# Mutating a nanobody against 6-carboxy-5,6,7,8-tetrahydropterin synthase

The starting design is a 116-residue nanobody (VHH), modelled against the strands and loops of 6-carboxy-5,6,7,8-tetrahydropterin synthase from Acidobacteriota.

Target sequence: MKAYLTRRYRFSASHRLHCAGMSAEENRAVYGKCNNPHGHGHNYFVEVTVAGQVDAKTGMVCNLADLDAFVNEKIVKRFDFENLNTLPEFAARVPTTENLCVEIYEILQREFHHAEIEKVRMEETMLNAFEYAGGREPRH

Starting design: QLQLVESGGGLVQAGGSMRLSCAASGTSDIDGWGWHRQAPGKQRELVAKIRDGVPWYDDSVKGRFTISRDNTKNTVYLQMNSLKVEDTAVYYCAAVLGDPRESLYWGQGTQVTVSS

Numbering runs sequentially along each chain and follows no antibody scheme. All structures and binding effects here, however plausible, are computed rather than measured.

The binder gathers H36, L46, K49, A94, V96 and L104 around target F81, an aromatic loop residue. From CDR2, K49 and R51 form salt bridges with target D80. CDR3 lies along target H40, H42 and N43, with binder E102 also pairing with target K33. Each candidate is built on the best design so far, called the baseline.

## Candidate 1: G32→I, G34→Y, G98→T

Carrying G32→I, G34→Y and G98→T, the binder is predicted to interact more weakly than the baseline. Binder G32 and G34 originally graze target F81, and G98 grazes target N43. The candidate has no reliable pose, so crowding or lost backbone freedom can only be suspected. The baseline stays.

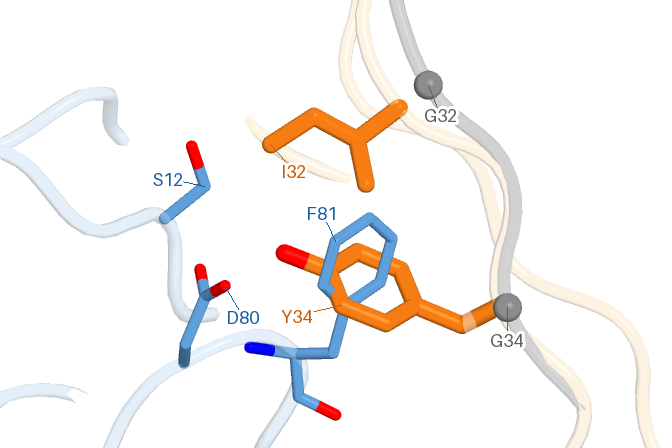
G34→Y and G32→I are overlaid on the earlier pose, with old side chains gray, new ones orange, and target S12, D80 and F81 blue. Each close-up shows one of several predicted models, with close polar atoms joined by dashes; only those that persist from model to model count as bonds in the text.

## Candidate 2: D31→R, R51→Y, S103→K

Applied to the baseline, D31→R, R51→Y and S103→K are predicted to disfavor binding. They remove the charge that pairs with target D80, replace a serine bonded to the backbone of target H42 and N43, and put a positive charge near target R10. Any of these could hurt, but the new contacts are uncertain. The set is dropped.

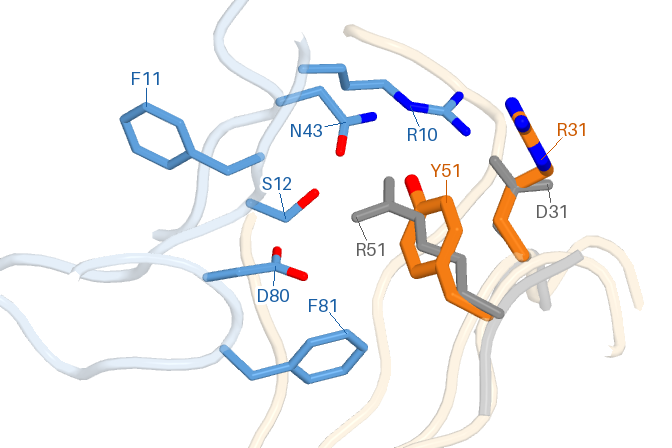
R51→Y and D31→R are overlaid on the earlier pose near target R10, S12, D80 and F81.

## Candidate 3: V96→S, E102→Y, S103→K

With V96→S, E102→Y and S103→K, predicted binding moves upward. The pose shifts. Where binder V96 rested against target S12 and F81, serine hydrogen-bonds to target R10, S12 and N43. Binder Y102 gives up glutamate's links to target K33 and H40 and lies across target F45 and E123 through M126. It hydrogen-bonds to target E123 and pairs backbones with target N43.

Binder K103 only brushes target N43, and K49 trades its salt bridge for a bond to the backbone of target K77. The hydroxyls and broad ring plausibly suit these partly polar strands, though no mutation is isolated. This becomes the baseline.

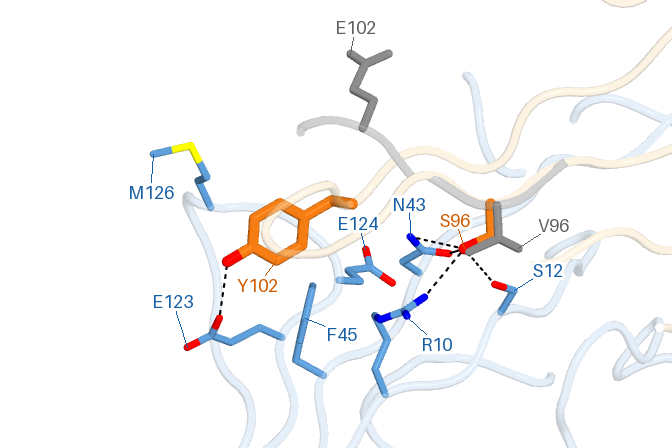
E102→Y and V96→S appear near target R10, S12, N43, F45 and E123, with the old binder overlaid on the new pose.

## Candidate 4: D31→N, Y102→L

D31→N and Y102→L leave a weaker predicted binder. Binder D31 has a salt bridge to target R10 in the current pose, which neutral asparagine cannot keep. L102 retains a backbone bond to target N43 but loses the packing around target F45. Either loss may matter, and neither mutation is kept.

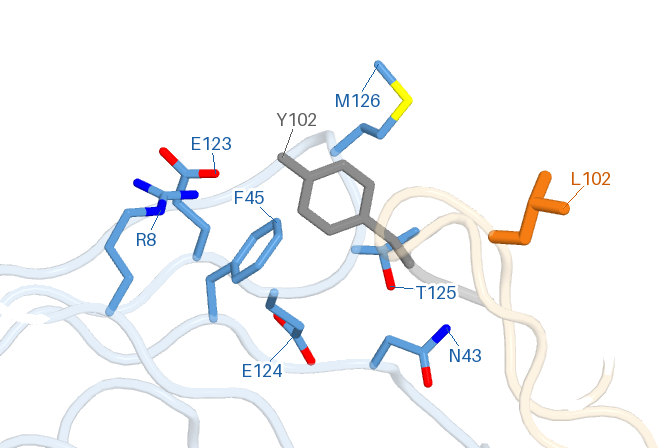
Y102→L is shown with target N43, F45 and E123 through M126.

## Candidate 5: S96→T

Carrying S96→T, the binder forms a far weaker predicted interaction than the baseline. Serine bonds to target R10, S12 and N43. Threonine keeps the hydroxyl, so its extra methyl may interfere, but there is no dependable pose to confirm this. Serine stays.

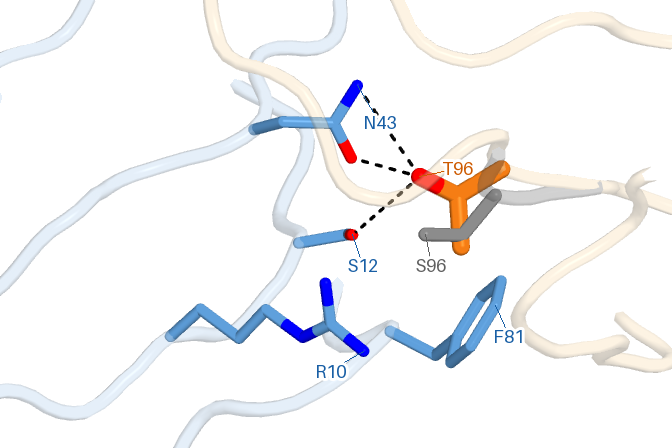
S96→T is shown with target R10, S12, N43 and F81.

## Candidate 6: L97→Y, Y102→S

Applied together, L97→Y and Y102→S are roughly binding-neutral in the prediction. Binder position 97 loses its backbone bond to target N43, while S102 bonds to that residue through both backbone and side chain. The packing of Y102 disappears, but binder P100 and R101 now cover target F45 and M126, which may compensate. The baseline is unchanged.

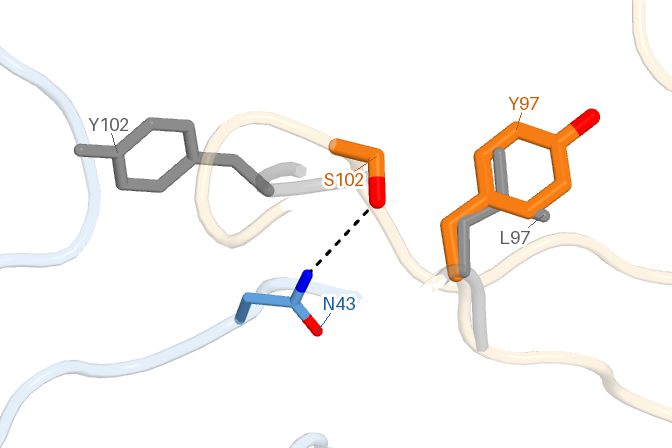
Y102→S and L97→Y appear beside target N43, with the old binder overlaid on the new pose.

## Candidate 7: W33→Y, A94→L

For W33→Y with A94→L, the direction of predicted binding is upward. Binder position 33 only skims target F81 before and after. Position 94 stays against that ring, where leucine offers more nonpolar surface and may fit more snugly. Binder H36 shifts its packing from target F81 to N83, while L104 and W106 gain contact with target A13 and S14. The two effects cannot be separated, and both mutations enter the baseline.

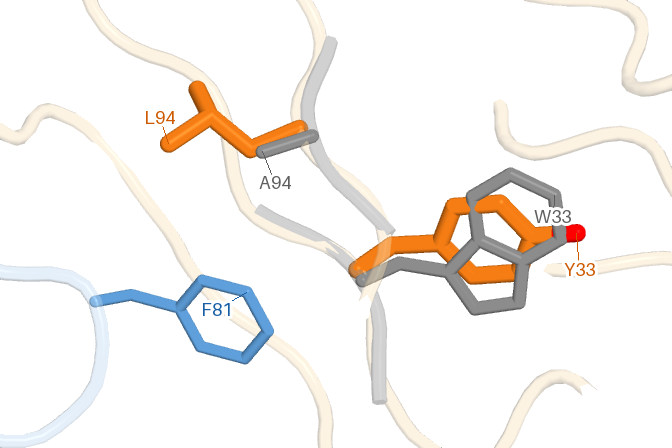
A94→L and W33→Y are shown with target F81.

## Candidate 8: Y33→F

Y33→F leaves an about equally good binder by prediction. Either ring hardly reaches target F81, suggesting that the hydroxyl adds little to the interface. The baseline keeps Y33.

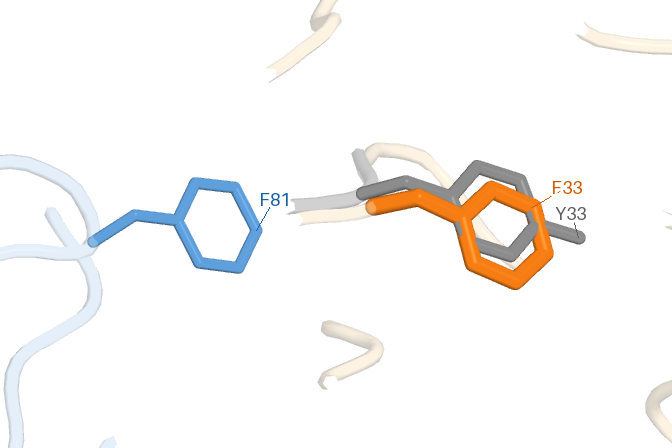
Y33→F is shown with target F81.

## Candidate 9: G34→E, R101→I

Carrying G34→E and R101→I, the binder is expected to hold the target far more weakly. Glutamate brings bulk and charge near target F81, and isoleucine replaces a residue whose backbone bonds to target N43. Either could be disruptive, but the candidate cannot be placed reliably. Both are discarded.

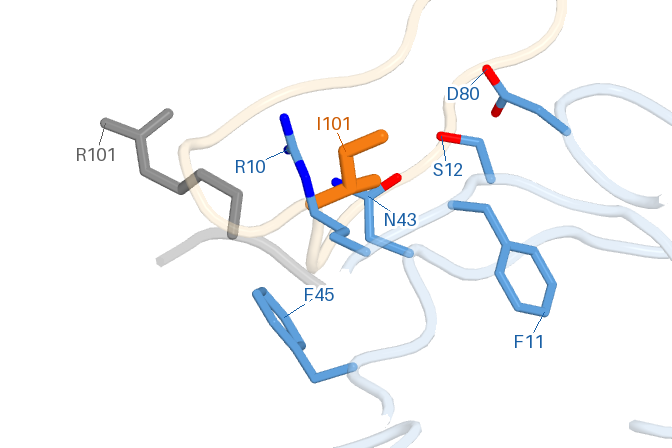
R101→I is overlaid on the earlier pose near target R10, N43 and F45.

## Candidate 10: R51→N, Y102→F, K103→R

On this baseline, R51→N, Y102→F and K103→R disfavor modelled binding. Short, neutral N51 loses arginine's salt bridge to target D80 and hydrogen bond to target S12. Binder F102 lacks the hydroxyl for target E123 and also loses the surrounding packing, keeping a backbone bond to target N43. Binder position 103 remains peripheral. The losses at 51 and 102 seem the likelier causes, and the set is dropped.

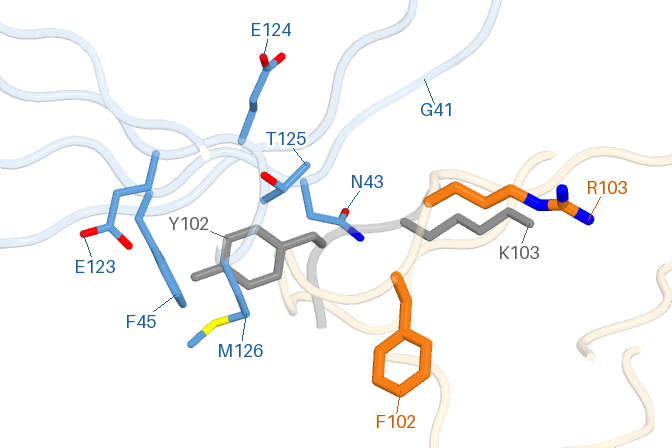
Y102→F and K103→R are shown with target G41, N43, F45 and E123 through M126.

## Candidate 11: K49→H, R51→Q

With K49→H and R51→Q, predicted binding moves sharply downward. In the baseline, K49 bonds to the backbone of target K77 and D80, R51 pairs with target D80, and both flank target F81. Shorter, largely neutral replacements probably cannot do the same, although no trustworthy pose emerges. Both basic residues stay.

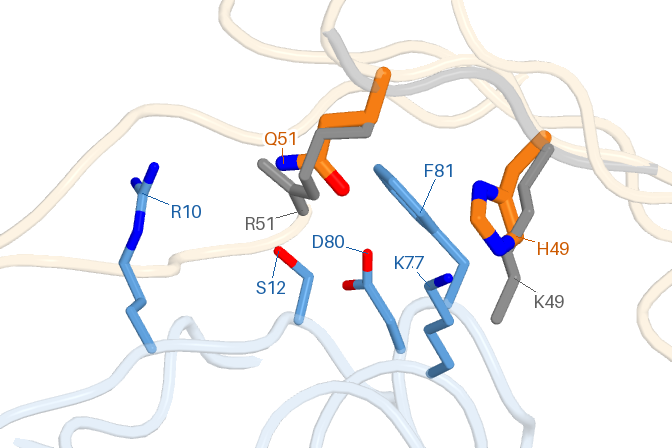
R51→Q and K49→H are overlaid on the earlier pose near target S12, K77, D80 and F81.

## Candidate 12: L94→T, G98→D

L94→T and G98→D leave a much weaker predicted binder. Binder T94 still meets target F81, but is smaller and more polar than leucine. D98, like the glycine, only grazes target R10 and gains no salt bridge. Binder S96 loses its bonds to target S12 and N43, suggesting that the disturbance spreads along CDR3. Neither mutation is kept.

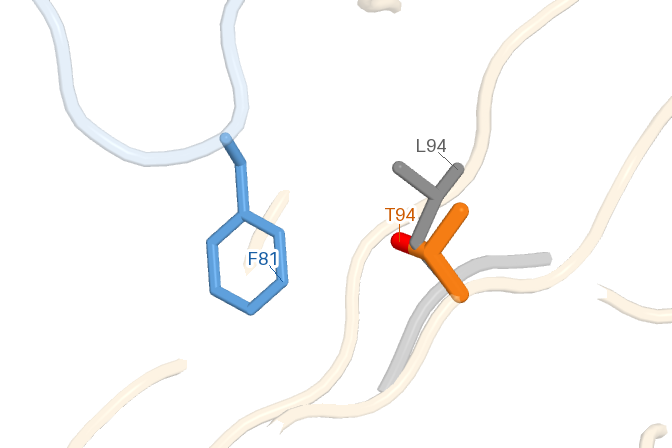
L94→T is shown with target F81.

## Candidate 13: D99→G

Carrying D99→G, the binder forms a stronger computed interaction than the baseline. It gives up a salt bridge to target R10, and glycine only skims target R10 and F45. Elsewhere, binder R44 gains a bond to the backbone of target H38, and W106 settles against target G41. A more flexible loop may let the framework seat better, since the local contacts do not explain the gain. G99 joins the baseline.

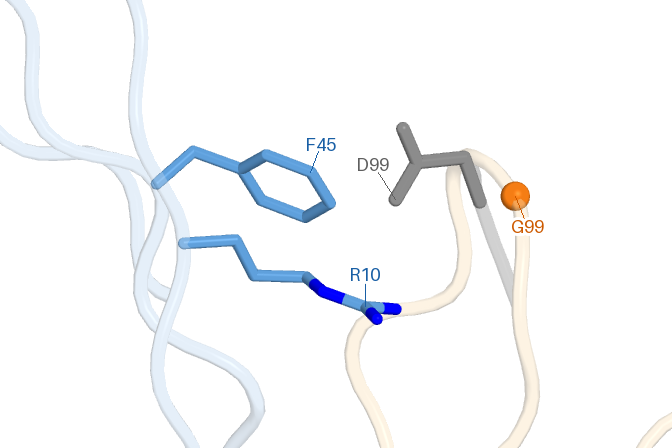
D99→G is shown with target R10 and F45.

## Candidate 14: G34→K, L104→I

Applied to the baseline, G34→K and L104→I strongly disfavor predicted binding. Binder L104 nestles among target S12, A13, G41, H42 and F81, where different branching may fit poorly. Lysine also adds a long, charged chain near target F81. Without a credible pose the cause stays open, and both are dropped.

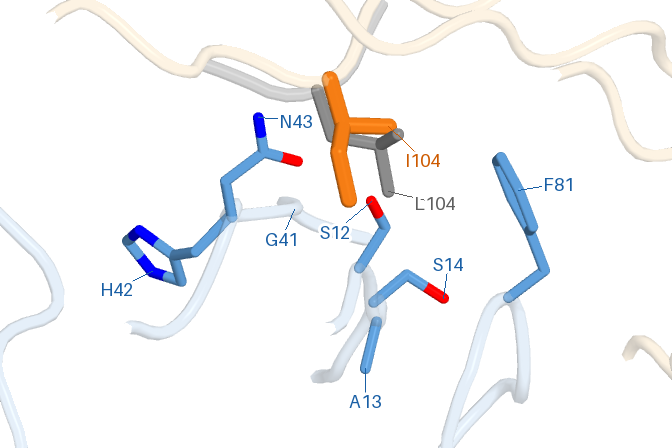
L104→I is overlaid on the earlier pose near target S12, A13, G41, H42 and F81.

## Candidate 15: G32→S

For G32→S, the direction of predicted binding is steeply downward. Serine presses against target F81, which glycine scarcely reached. Binder R51 and L94 lose their packing on that ring, and R51 loses its bond to target S12. Even a small side chain appears to displace more useful contacts. Glycine stays.

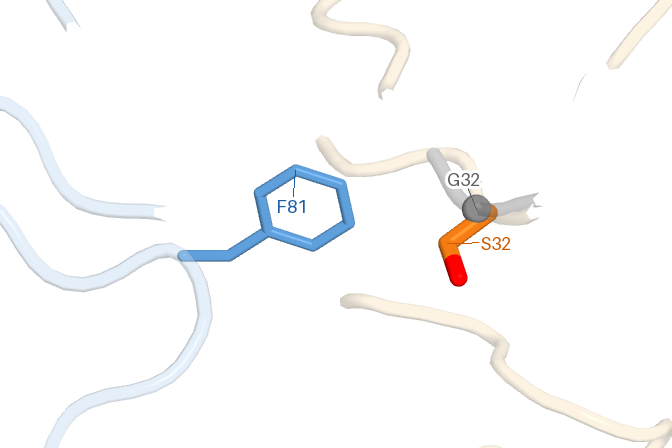
G32→S is shown with target F81.

## Candidate 16: G34→L

G34→L leaves a far weaker binder in the prediction. Glycine lies at the fringe of target F81, and leucine yields no reliable pose. Aromatic, acidic and basic replacements also lacked one, but this candidate isolates the position. Lack of room is a plausible common cause. G34 stays.

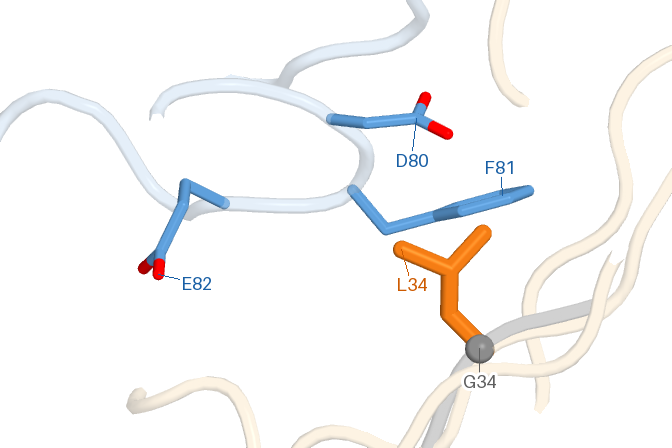
G34→L is overlaid on the earlier pose near target D80, F81 and E82.

## The resulting design

Candidate 13 is the best overall, carrying W33→Y, A94→L, V96→S, D99→G, E102→Y and S103→K. Its predicted binding is far better than the starting design's, with moderate confidence in the modelled interface.

Final sequence: QLQLVESGGGLVQAGGSMRLSCAASGTSDIDGYGWHRQAPGKQRELVAKIRDGVPWYDDSVKGRFTISRDNTKNTVYLQMNSLKVEDTAVYYCLASLGGPRYKLYWGQGTQVTVSS

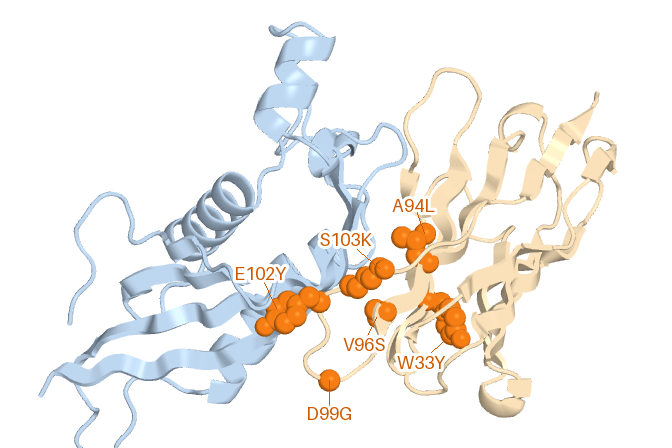
The whole final complex shows the target in pale blue, the binder in pale orange, and side chains that differ from the start as orange spheres.

## What this target wants from a binder

The predictions favor enclosing target F81 with nonpolar side chains, here binder L46, L94 and L104. Beside them, long, basic K49 and R51 flank the ring and bond to the region around target D80.

Along the target's strands, they favor CDR3 backbone bonds to target N43, an acidic binder D31 opposite target R10, and glycine at binder 99, even at the cost of a salt bridge. Binder 96 is best served by serine among the residues tried, although it ends up against target F81 without its earlier hydrogen bonds. Binder Y102 covers target F45 and E123 through M126, but a candidate with serine there fares similarly, with neighbors covering part of that patch.

The clearest changes to avoid, each predicted to be very costly alone, are G32→S, G34→L and S96→T. Close to target F81, the modelled interface appears to depend as much on keeping these binder positions small as on filling the space around them.